# Side-chain substitutions in an antibody Fv against ribonuclease VapC

The target, ribonuclease VapC: MVIDTSSLICILLGEPEAEQYAQRLAESEINVMSAVTWLETLLVITARRGDVGRESLAELLDLVGIVIVPVDAELAQIAYRAWLTYGKGRHPAGLNFGDCFSYALAKHRHEPLLFKGNDFSQTDILMTS

The starting Fv, numbered sequentially along its heavy (H:) and light (L:) chains: VH: QVQLQESGPGLVKPSETLSLTCTVSGFFSNNDPWHWVRQAPGKGLEWLGVIALLGITKYNTPFTSRLTISVDTSKNQFSLKLSSVTAADTAVYYCARSRSLYFDHWGQGTLVTVSS VL: EIVLTQSPDFQSVTPKEKVTITCRASQSVGTNLHWYQQKPDQSPKLLIKHASTLVSGIPSRFSGSGSGTDFTLTINSLEAEDAATYYCQQNINGLSTFGQGTKLEIK

The predicted pose of the binder on its target:
């Protein structure tokens, strides 16, 4: 299962849906995210919670076994094509820079994407809920 | 300052369920993982399992069928239940907190003896 | 499962000497390897976190090194109070394991 930033931020900030997302992570044997998604999550949680947030992210990634996948030129090209099709200002899905890498990894691996919000639901991505 | 204290019966009969509670005083953080670790007399440390606030549990493989860890956030407590105990489960049981993957706070430990 | 193997299991040591304890992981743990001291009838006490970071309040004669699979705890100029059992620990994927322990006794 591929993990988007929105899912991890939901858990880390204790949003109303946090328990549902944590259960989905715990049920999945293999969880991955791109290195871009990892950096985006680090930036968001550090801006909100400082070092405590960064430490909480590290513990969550380890507890559920999320593997960080490197980004190469092939993945970046898939992300670019995702932006052409679903990108902000081009499509109602409105995928931003980070969203395109979550999308690209899920498409490249033929796996569902775990996310929160409406953006990815307006794409052809496989969904977990 | 966080302090952890184990409580429960010191004697349990074979085939019964061992039950322990860890009470956390001072700072109780929703984000900290809470662990159980045991040490048989004269032996090394053995990690049993962990619970995070969102109900994520992980158990050491030999214990997956017998071990339940639960949390009661209203009481700042987490608990251990180990079913079908034998003399091999005689140990000092510690509760602990982890941060950044290491155990930074430990309870004092409680000896549980499994005997007829 | 990640197995941690310590060496030696036991060592009788002379005060003021340098002591080295090793911990080998069955697969890479990066720098997520931590060291604890346990004295008889006491809870474990954290000495070194993340392979090499000395915990506040721990004497500077303790140091840690290594990454990946091979790690070392060093005690420079051993004191009598350092007689204890030492454990390494890792926590990858939320599954913690301890080394079997290294017991140090003072001559």
């Amino acid at each position: 299962m591929v993990i988007d930033t929105s899912s991890l931020i939901c858990i880390l900030l204790g949003e109303p849906e946090a328990e549902q997302y944590a259960q989905r992570l715990a049920e999945s044997e293999i969880n991955v995210m791109s290195a871009v998604t990892w950096l985006e999550t680090l930036l968001v949680i550090t801006a909100r919670r400082g070092d405590v947030g960064r430490e909480s992210l590290a513990e969550l990634l380890d507890l559920v076994g999320i593997v960080i996948v490197p980004v190469d030129a092939e993945l970046a090209q898939i992300a670019y094509r995702a932006w052409l099709t679903y990108g902000k200002g081009r499509h109602p899905a409105g995928l931003n820079f980070g969203d395109c890498f979550s999308y690209a990894l899920a498409k490249h691996r033929h796996e569902p994407l775990l996310f929160k919000g409406n953006d990815f639901s307006q794409t052809d991505i496989l969904m977990t809920s | 300052q966080v302090q952890l204290q184990e409580s429960g019966p010191g004697l349990v009969k074979p085939s019964e369920t061992l039950s322990l509670t860890c009470t956390v005083s001072g700072f109780f953080s929703n984000n900290d993982p809470w662990h159980w670790v045991r040490q048989a007399p004269g032996k090394g440390l053995e990690w049993l399992g962990v619970i995070a606030l969102l109900g994520i549990t992980k158990y050491n493989t030999p214990f997956t069928s017998r071990l339940t860890i639960s949390v009661d956030t209203s009481k700042n407590q987490f608990s251990l239940k180990l079913s079908s105990v034998t003399a091999a489960d005689t140990a000092v049981y510690y509760c602990a907190r982890s941060r950044s993957l290491y155990f930074d706070h430990w309870g004092q430990g409680t000896l549980v003896t499994v005997s007829s | 499962e990640i197995v941690l193997t310590q060496s030696p299991d036991f060592q009788s040591v002379t005060p003021k000497e340098k002591v080295t304890i090793t911990c080998r992981a069955s697969q890479s743990v990066g720098t997520n390897l931590h060291w604890y001291q346990q004295k008889p009838d006491q809870s474990p006490k954290l000495l070194i976190k993340h392979a090499s970071t000395l915990v506040s309040g721990i004497p500077s004669r303790f140091s840690g090194s290594g990454s990946g699979t091979d790690f070392t705890l060093t005690i420079n100029s051993l004191e009598a109070e350092d007689a204890a059992t030492y454990y390494c620990q890792q926590n990858i994927n939320g599954l913690s394991t301890f080394g079997q322990g290294t017991k140090l006794e003072i001559k």

All structures and binding outcomes described here were predicted by computation, and none was measured.

## 1. L:G94Y

Replacing L:Gly94 in CDR-L3 with tyrosine left computed binding about the same, so the starting design remained the current lead. The substitution put a large aromatic ring where there had been no side chain. Neither design could be placed reliably on the target, so there were no contacts to compare.

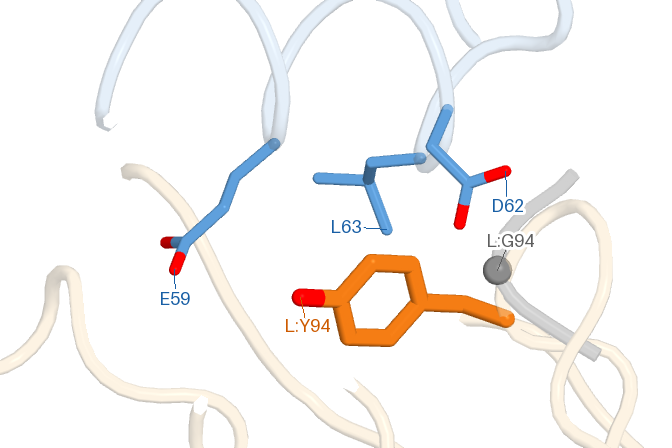
L:G94Y is shown with target Glu59, Asp62 and Leu63, with the old side chain in gray, the new one in orange and target residues in blue. Each close-up shows one of several predicted models, with close polar atoms joined by dashes; only those that persist from model to model count as bonds in the text.

## 2. H:K58G

With H:K58G in CDR-H2, predicted affinity was lower, and lysine was kept. Glycine removed a long, positively charged side chain and allowed the backbone more freedom. Either change might have mattered, but the binding geometry was uncertain both before and after.

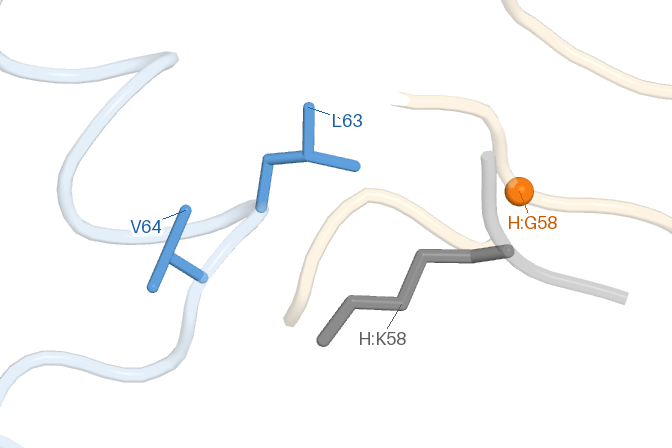
H:K58G is shown with target Leu63 and Val64.

## 3. L:G94L

Computed binding went down when L:Gly94 became leucine, and the current lead stayed as it was. With no dependable model of either complex, it was unclear why a branched aliphatic side chain cost something where tyrosine had not.

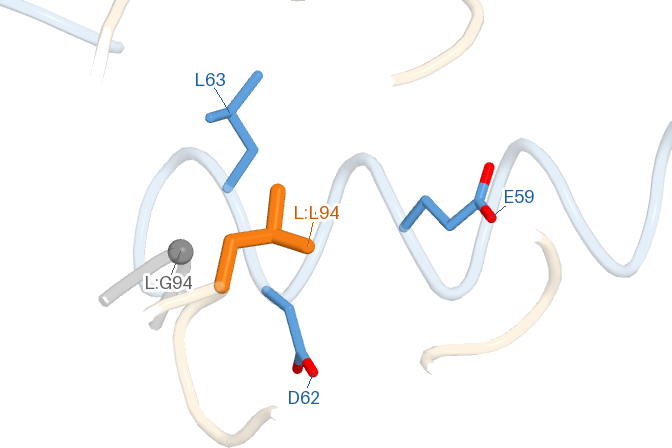
L:G94L appears alongside target Glu59, Asp62 and Leu63.

## 4. H:L54K

The CDR-H2 mutant H:L54K had lower predicted affinity and was set aside. It exchanged a hydrophobic side chain for a charged one. The position may have preferred nonpolar character, although the Fv still had no settled orientation against which to check this.

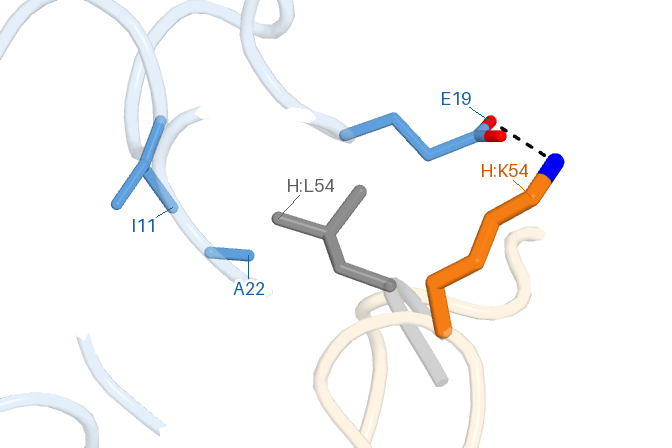
H:L54K is drawn with target Ile11, Glu19 and Ala22.

## 5. H:L53F

Changing H:Leu53 in CDR-H2 to phenylalanine sent computed binding up sharply, and this mutant became the current lead. The leucine design had lacked a reliable placement, whereas H:Phe53 lay against target Ile11, Leu12, Glu59, Leu60 and Leu63.

These helical residues, drawn from two distant stretches of the target sequence, formed a mostly hydrophobic patch. A broad, flat ring probably covered it better than leucine could, giving the Fv an anchor.

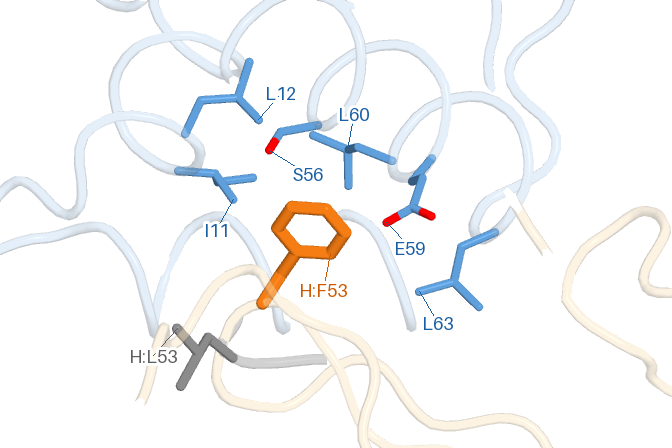
H:L53F is shown with target Ile11, Leu12, Ser56, Glu59, Leu60 and Leu63, with the old binder laid onto the new pose.

## 6. L:N93Y

Predicted affinity was essentially unchanged by L:N93Y in CDR-L3, which was not carried forward. Both asparagine and tyrosine hydrogen-bonded to target Asp62 through their backbone. A main-chain contact can survive a change of side chain, which plausibly explained the tolerance.

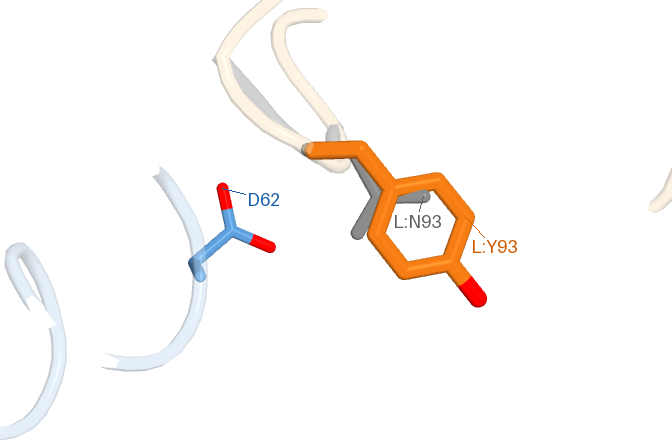
L:N93Y is shown with target Asp62.

## 7. H:F53W

Tryptophan in place of H:Phe53 brought computed binding down, so phenylalanine stayed. The larger ring touched the same target residues, Ile11, Leu12, Glu59, Leu60 and Leu63, but nearby H:Ile56 lost its contact with target Ala26. Accommodating the extra bulk may have shifted the rest of CDR-H2.

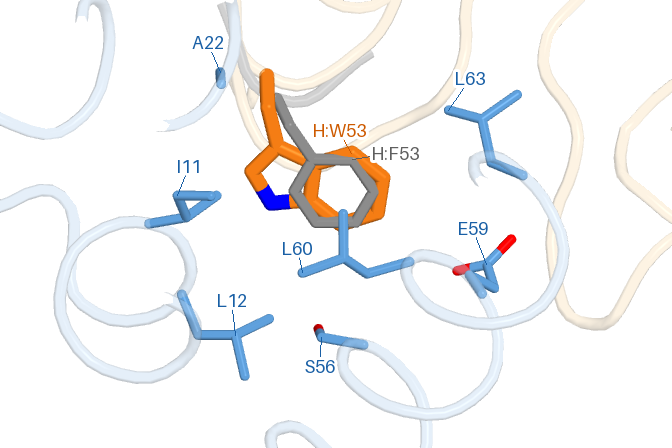
H:F53W appears with target Ile11, Leu12, Ala22, Ser56, Glu59, Leu60 and Leu63.

## 8. L:N91S

The CDR-L3 substitution L:N91S made no appreciable difference to predicted affinity and was not kept. Asparagine had only grazed target Asp62, and the shorter serine made no consistent target contact. H:Phe53 also stopped touching target Leu12. Apparently neither lost contact had contributed much.

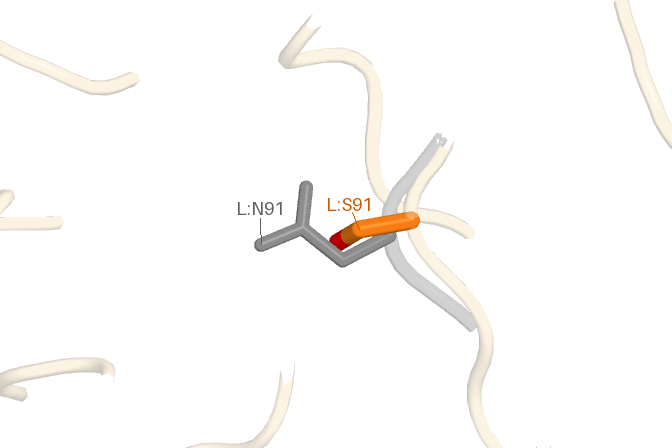
L:N91S is shown with no target residue near enough to be drawn.

## 9. H:A52I

Computed binding went down steeply with H:A52I in CDR-H2, and alanine was retained. Its methyl group had brushed target Leu63, while the isoleucine mutant could no longer be positioned with confidence. A bulky, β-branched residue directly beside H:Phe53 may have crowded the interface or distorted the loop presenting the ring.

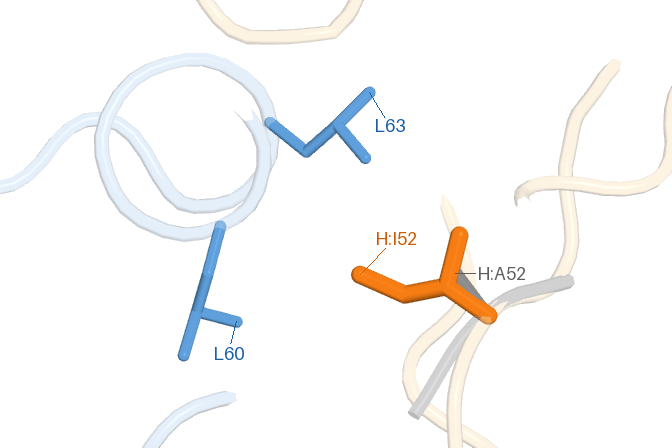
H:A52I is drawn with target Leu60 and Leu63.

## 10. H:L54D

For H:L54D, predicted affinity was far lower than for the current lead, which stood. Leucine had lightly touched target Ala18 and Glu19, and with aspartate the complex had no trustworthy arrangement. Repulsion from Glu19 could have contributed. However, lysine had also been unfavorable in the starting design, so a preference for an uncharged, hydrophobic residue fitted both mutants better.

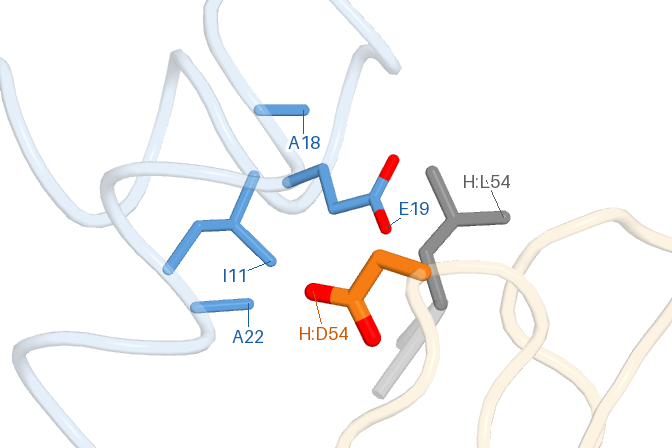
H:L54D is shown with target Ile11, Ala18, Glu19 and Ala22, with the mutant laid onto the earlier design's pose.

## 11. L:G94R

Substituting arginine for L:Gly94 drove computed binding far down, and the mutant was dropped. Glycine's backbone hydrogen bond to target Asp62 gave way to arginine packing against target Asp62 and Leu63. In the heavy chain, H:Asn31 lost its hydrogen bond to the backbone of target Leu12, and H:Lys58 lost both its packing against Leu63 and its hydrogen bond to that residue's backbone.

Placing a positive charge near an aspartate thus produced no salt bridge, and arginine seemed instead to disturb the surrounding interface. Size alone was an incomplete explanation, since tyrosine had been neutral here, albeit in the poorly defined starting complex.

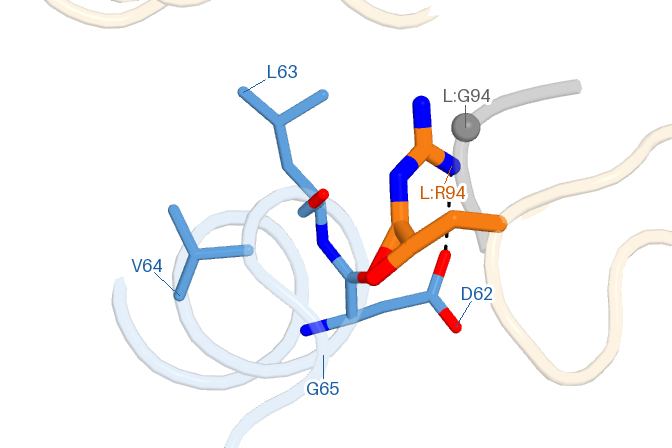
L:G94R appears with target Asp62, Leu63, Val64 and Gly65.

## 12. H:F53I

Predicted affinity was lower with H:F53I, so the current lead kept its ring. Isoleucine still reached target Ile11 and Leu12, but not Glu59, Leu60 or Leu63, and H:Ile56 lost contact with target Ala26 and Val64.

Other contacts appeared: H:Ala52 packed against target Leu63, H:Leu54 met target Ala22, and H:Arg99 formed a salt bridge with target Glu55. These evidently did not compensate. Taken with leucine and tryptophan, the result suggested that phenylalanine had the size and shape to span the patch without unsettling its neighbors.

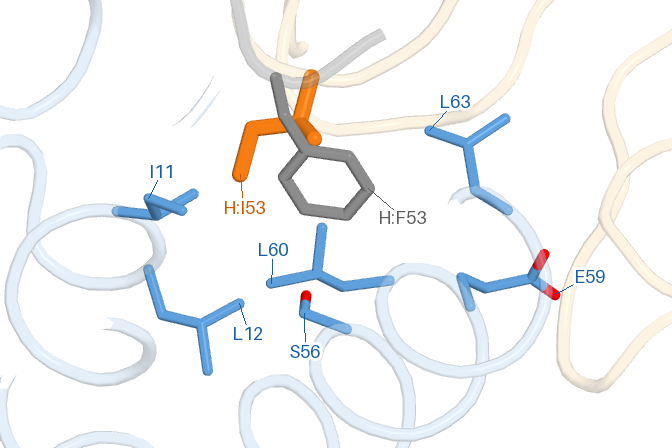
H:F53I is drawn with target Ile11, Leu12, Ser56, Glu59, Leu60 and Leu63.

## 13. L:N91Q

With L:N91Q, computed binding went up, making H:F53/L:Q91 the combination carried forward in the current lead. Where asparagine had scarcely reached target Asp62, glutamine hydrogen-bonded to it. In CDR-H3, H:Ser98 gained a hydrogen bond to target Glu59, H:Leu101 packed against the same residue, and H:Arg99 formed a salt bridge with target Glu55. H:Phe53 lost its contact with target Leu12.

Glutamine's extra methylene probably brought the amide within a range that neither asparagine nor serine could reach, and the CDR-H3 contacts may have added to the benefit.

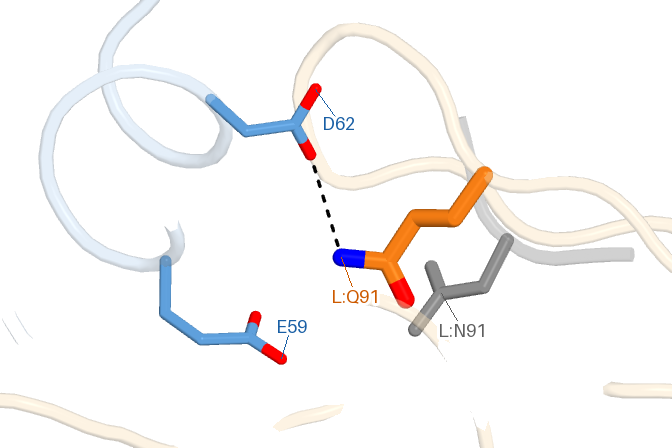
L:N91Q is shown with target Glu59 and Asp62.

## 14. H:S100D

The CDR-H3 mutant H:S100D had higher predicted affinity and took over as the current lead. Serine had made a backbone hydrogen bond to target Glu59. Aspartate instead formed a salt bridge with target Arg54 and rested against target Glu55, bringing like charges close together.

H:Arg99 lost its salt bridge with Glu55 but gained packing against target Val52, and L:Gly94 lost a hydrogen bond between its backbone and that of target Asp62. Pairing with Arg54 likely helped outweigh these losses and the nearby repulsion.

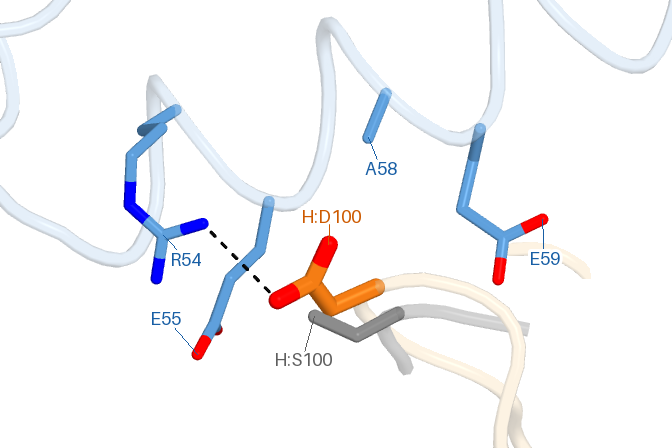
H:S100D appears with target Arg54, Glu55, Ala58 and Glu59.

## 15. L:N93Y

Tried on this current lead, L:N93Y left computed binding about level and was not adopted. The backbone hydrogen bond to target Asp62 persisted, and tyrosine now also lay against Gly65 in a target loop. That added contact seemed to offer little, consistent with a position that worked mainly through its backbone.

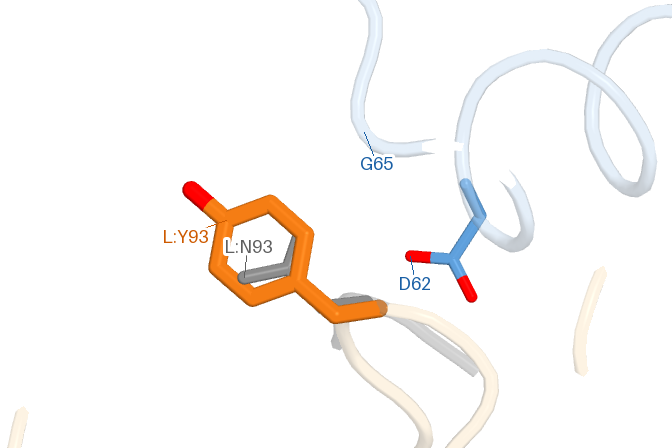
L:N93Y is drawn with target Asp62 and Gly65.

## What the predictions favored

The best design overall was H:F53/H:D100/L:Q91, made by the substitutions H:L53F/H:S100D/L:N91Q. It had a confidently modelled interface and far higher predicted affinity than the start.

Its sequence: VH: QVQLQESGPGLVKPSETLSLTCTVSGFFSNNDPWHWVRQAPGKGLEWLGVIAFLGITKYNTPFTSRLTISVDTSKNQFSLKLSSVTAADTAVYYCARSRDLYFDHWGQGTLVTVSS VL: EIVLTQSPDFQSVTPKEKVTITCRASQSVGTNLHWYQQKPDQSPKLLIKHASTLVSGIPSRFSGSGSGTDFTLTINSLEAEDAATYYCQQQINGLSTFGQGTKLEIK

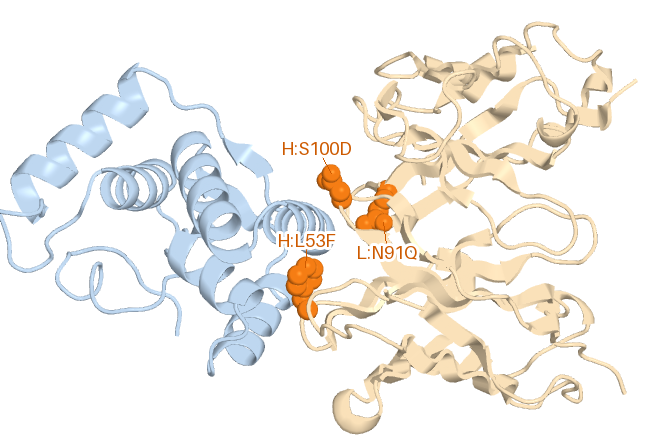
The whole final complex is shown with the target in pale blue, the binder in pale orange and the side chains that differ from the start as orange spheres.

Above all, the predictions favored phenylalanine at H:53, set against target Ile11, Glu59, Leu60 and Leu63, over leucine, isoleucine or tryptophan. Beside it, they preferred a small H:Ala52 and a nonpolar H:Leu54. H:Ile56 extended the hydrophobic contact to target Ala22, Ala26 and Leu63, while H:Asn31 and H:Lys58 hydrogen-bonded to the target backbone at Leu12 and Leu63, respectively.

Along the target's charged helical surface, they favored polar groups of suitable reach and charge. L:Gln91 hydrogen-bonded to target Glu59 and Asp62 in the final model, and the acidic H:Asp100 paired with target Arg54. H:Ser98 and the backbones of H:Arg99 and H:Leu101 also engaged Glu59, while the backbones of L:Asn93 and L:Gly94 still bonded to Asp62.

The predictions argued against bulky isoleucine at H:52, either charge at H:54, glycine at H:58, and leucine or arginine at L:94. Tyrosine at L:93 or L:94 and serine at L:91 offered no computed advantage.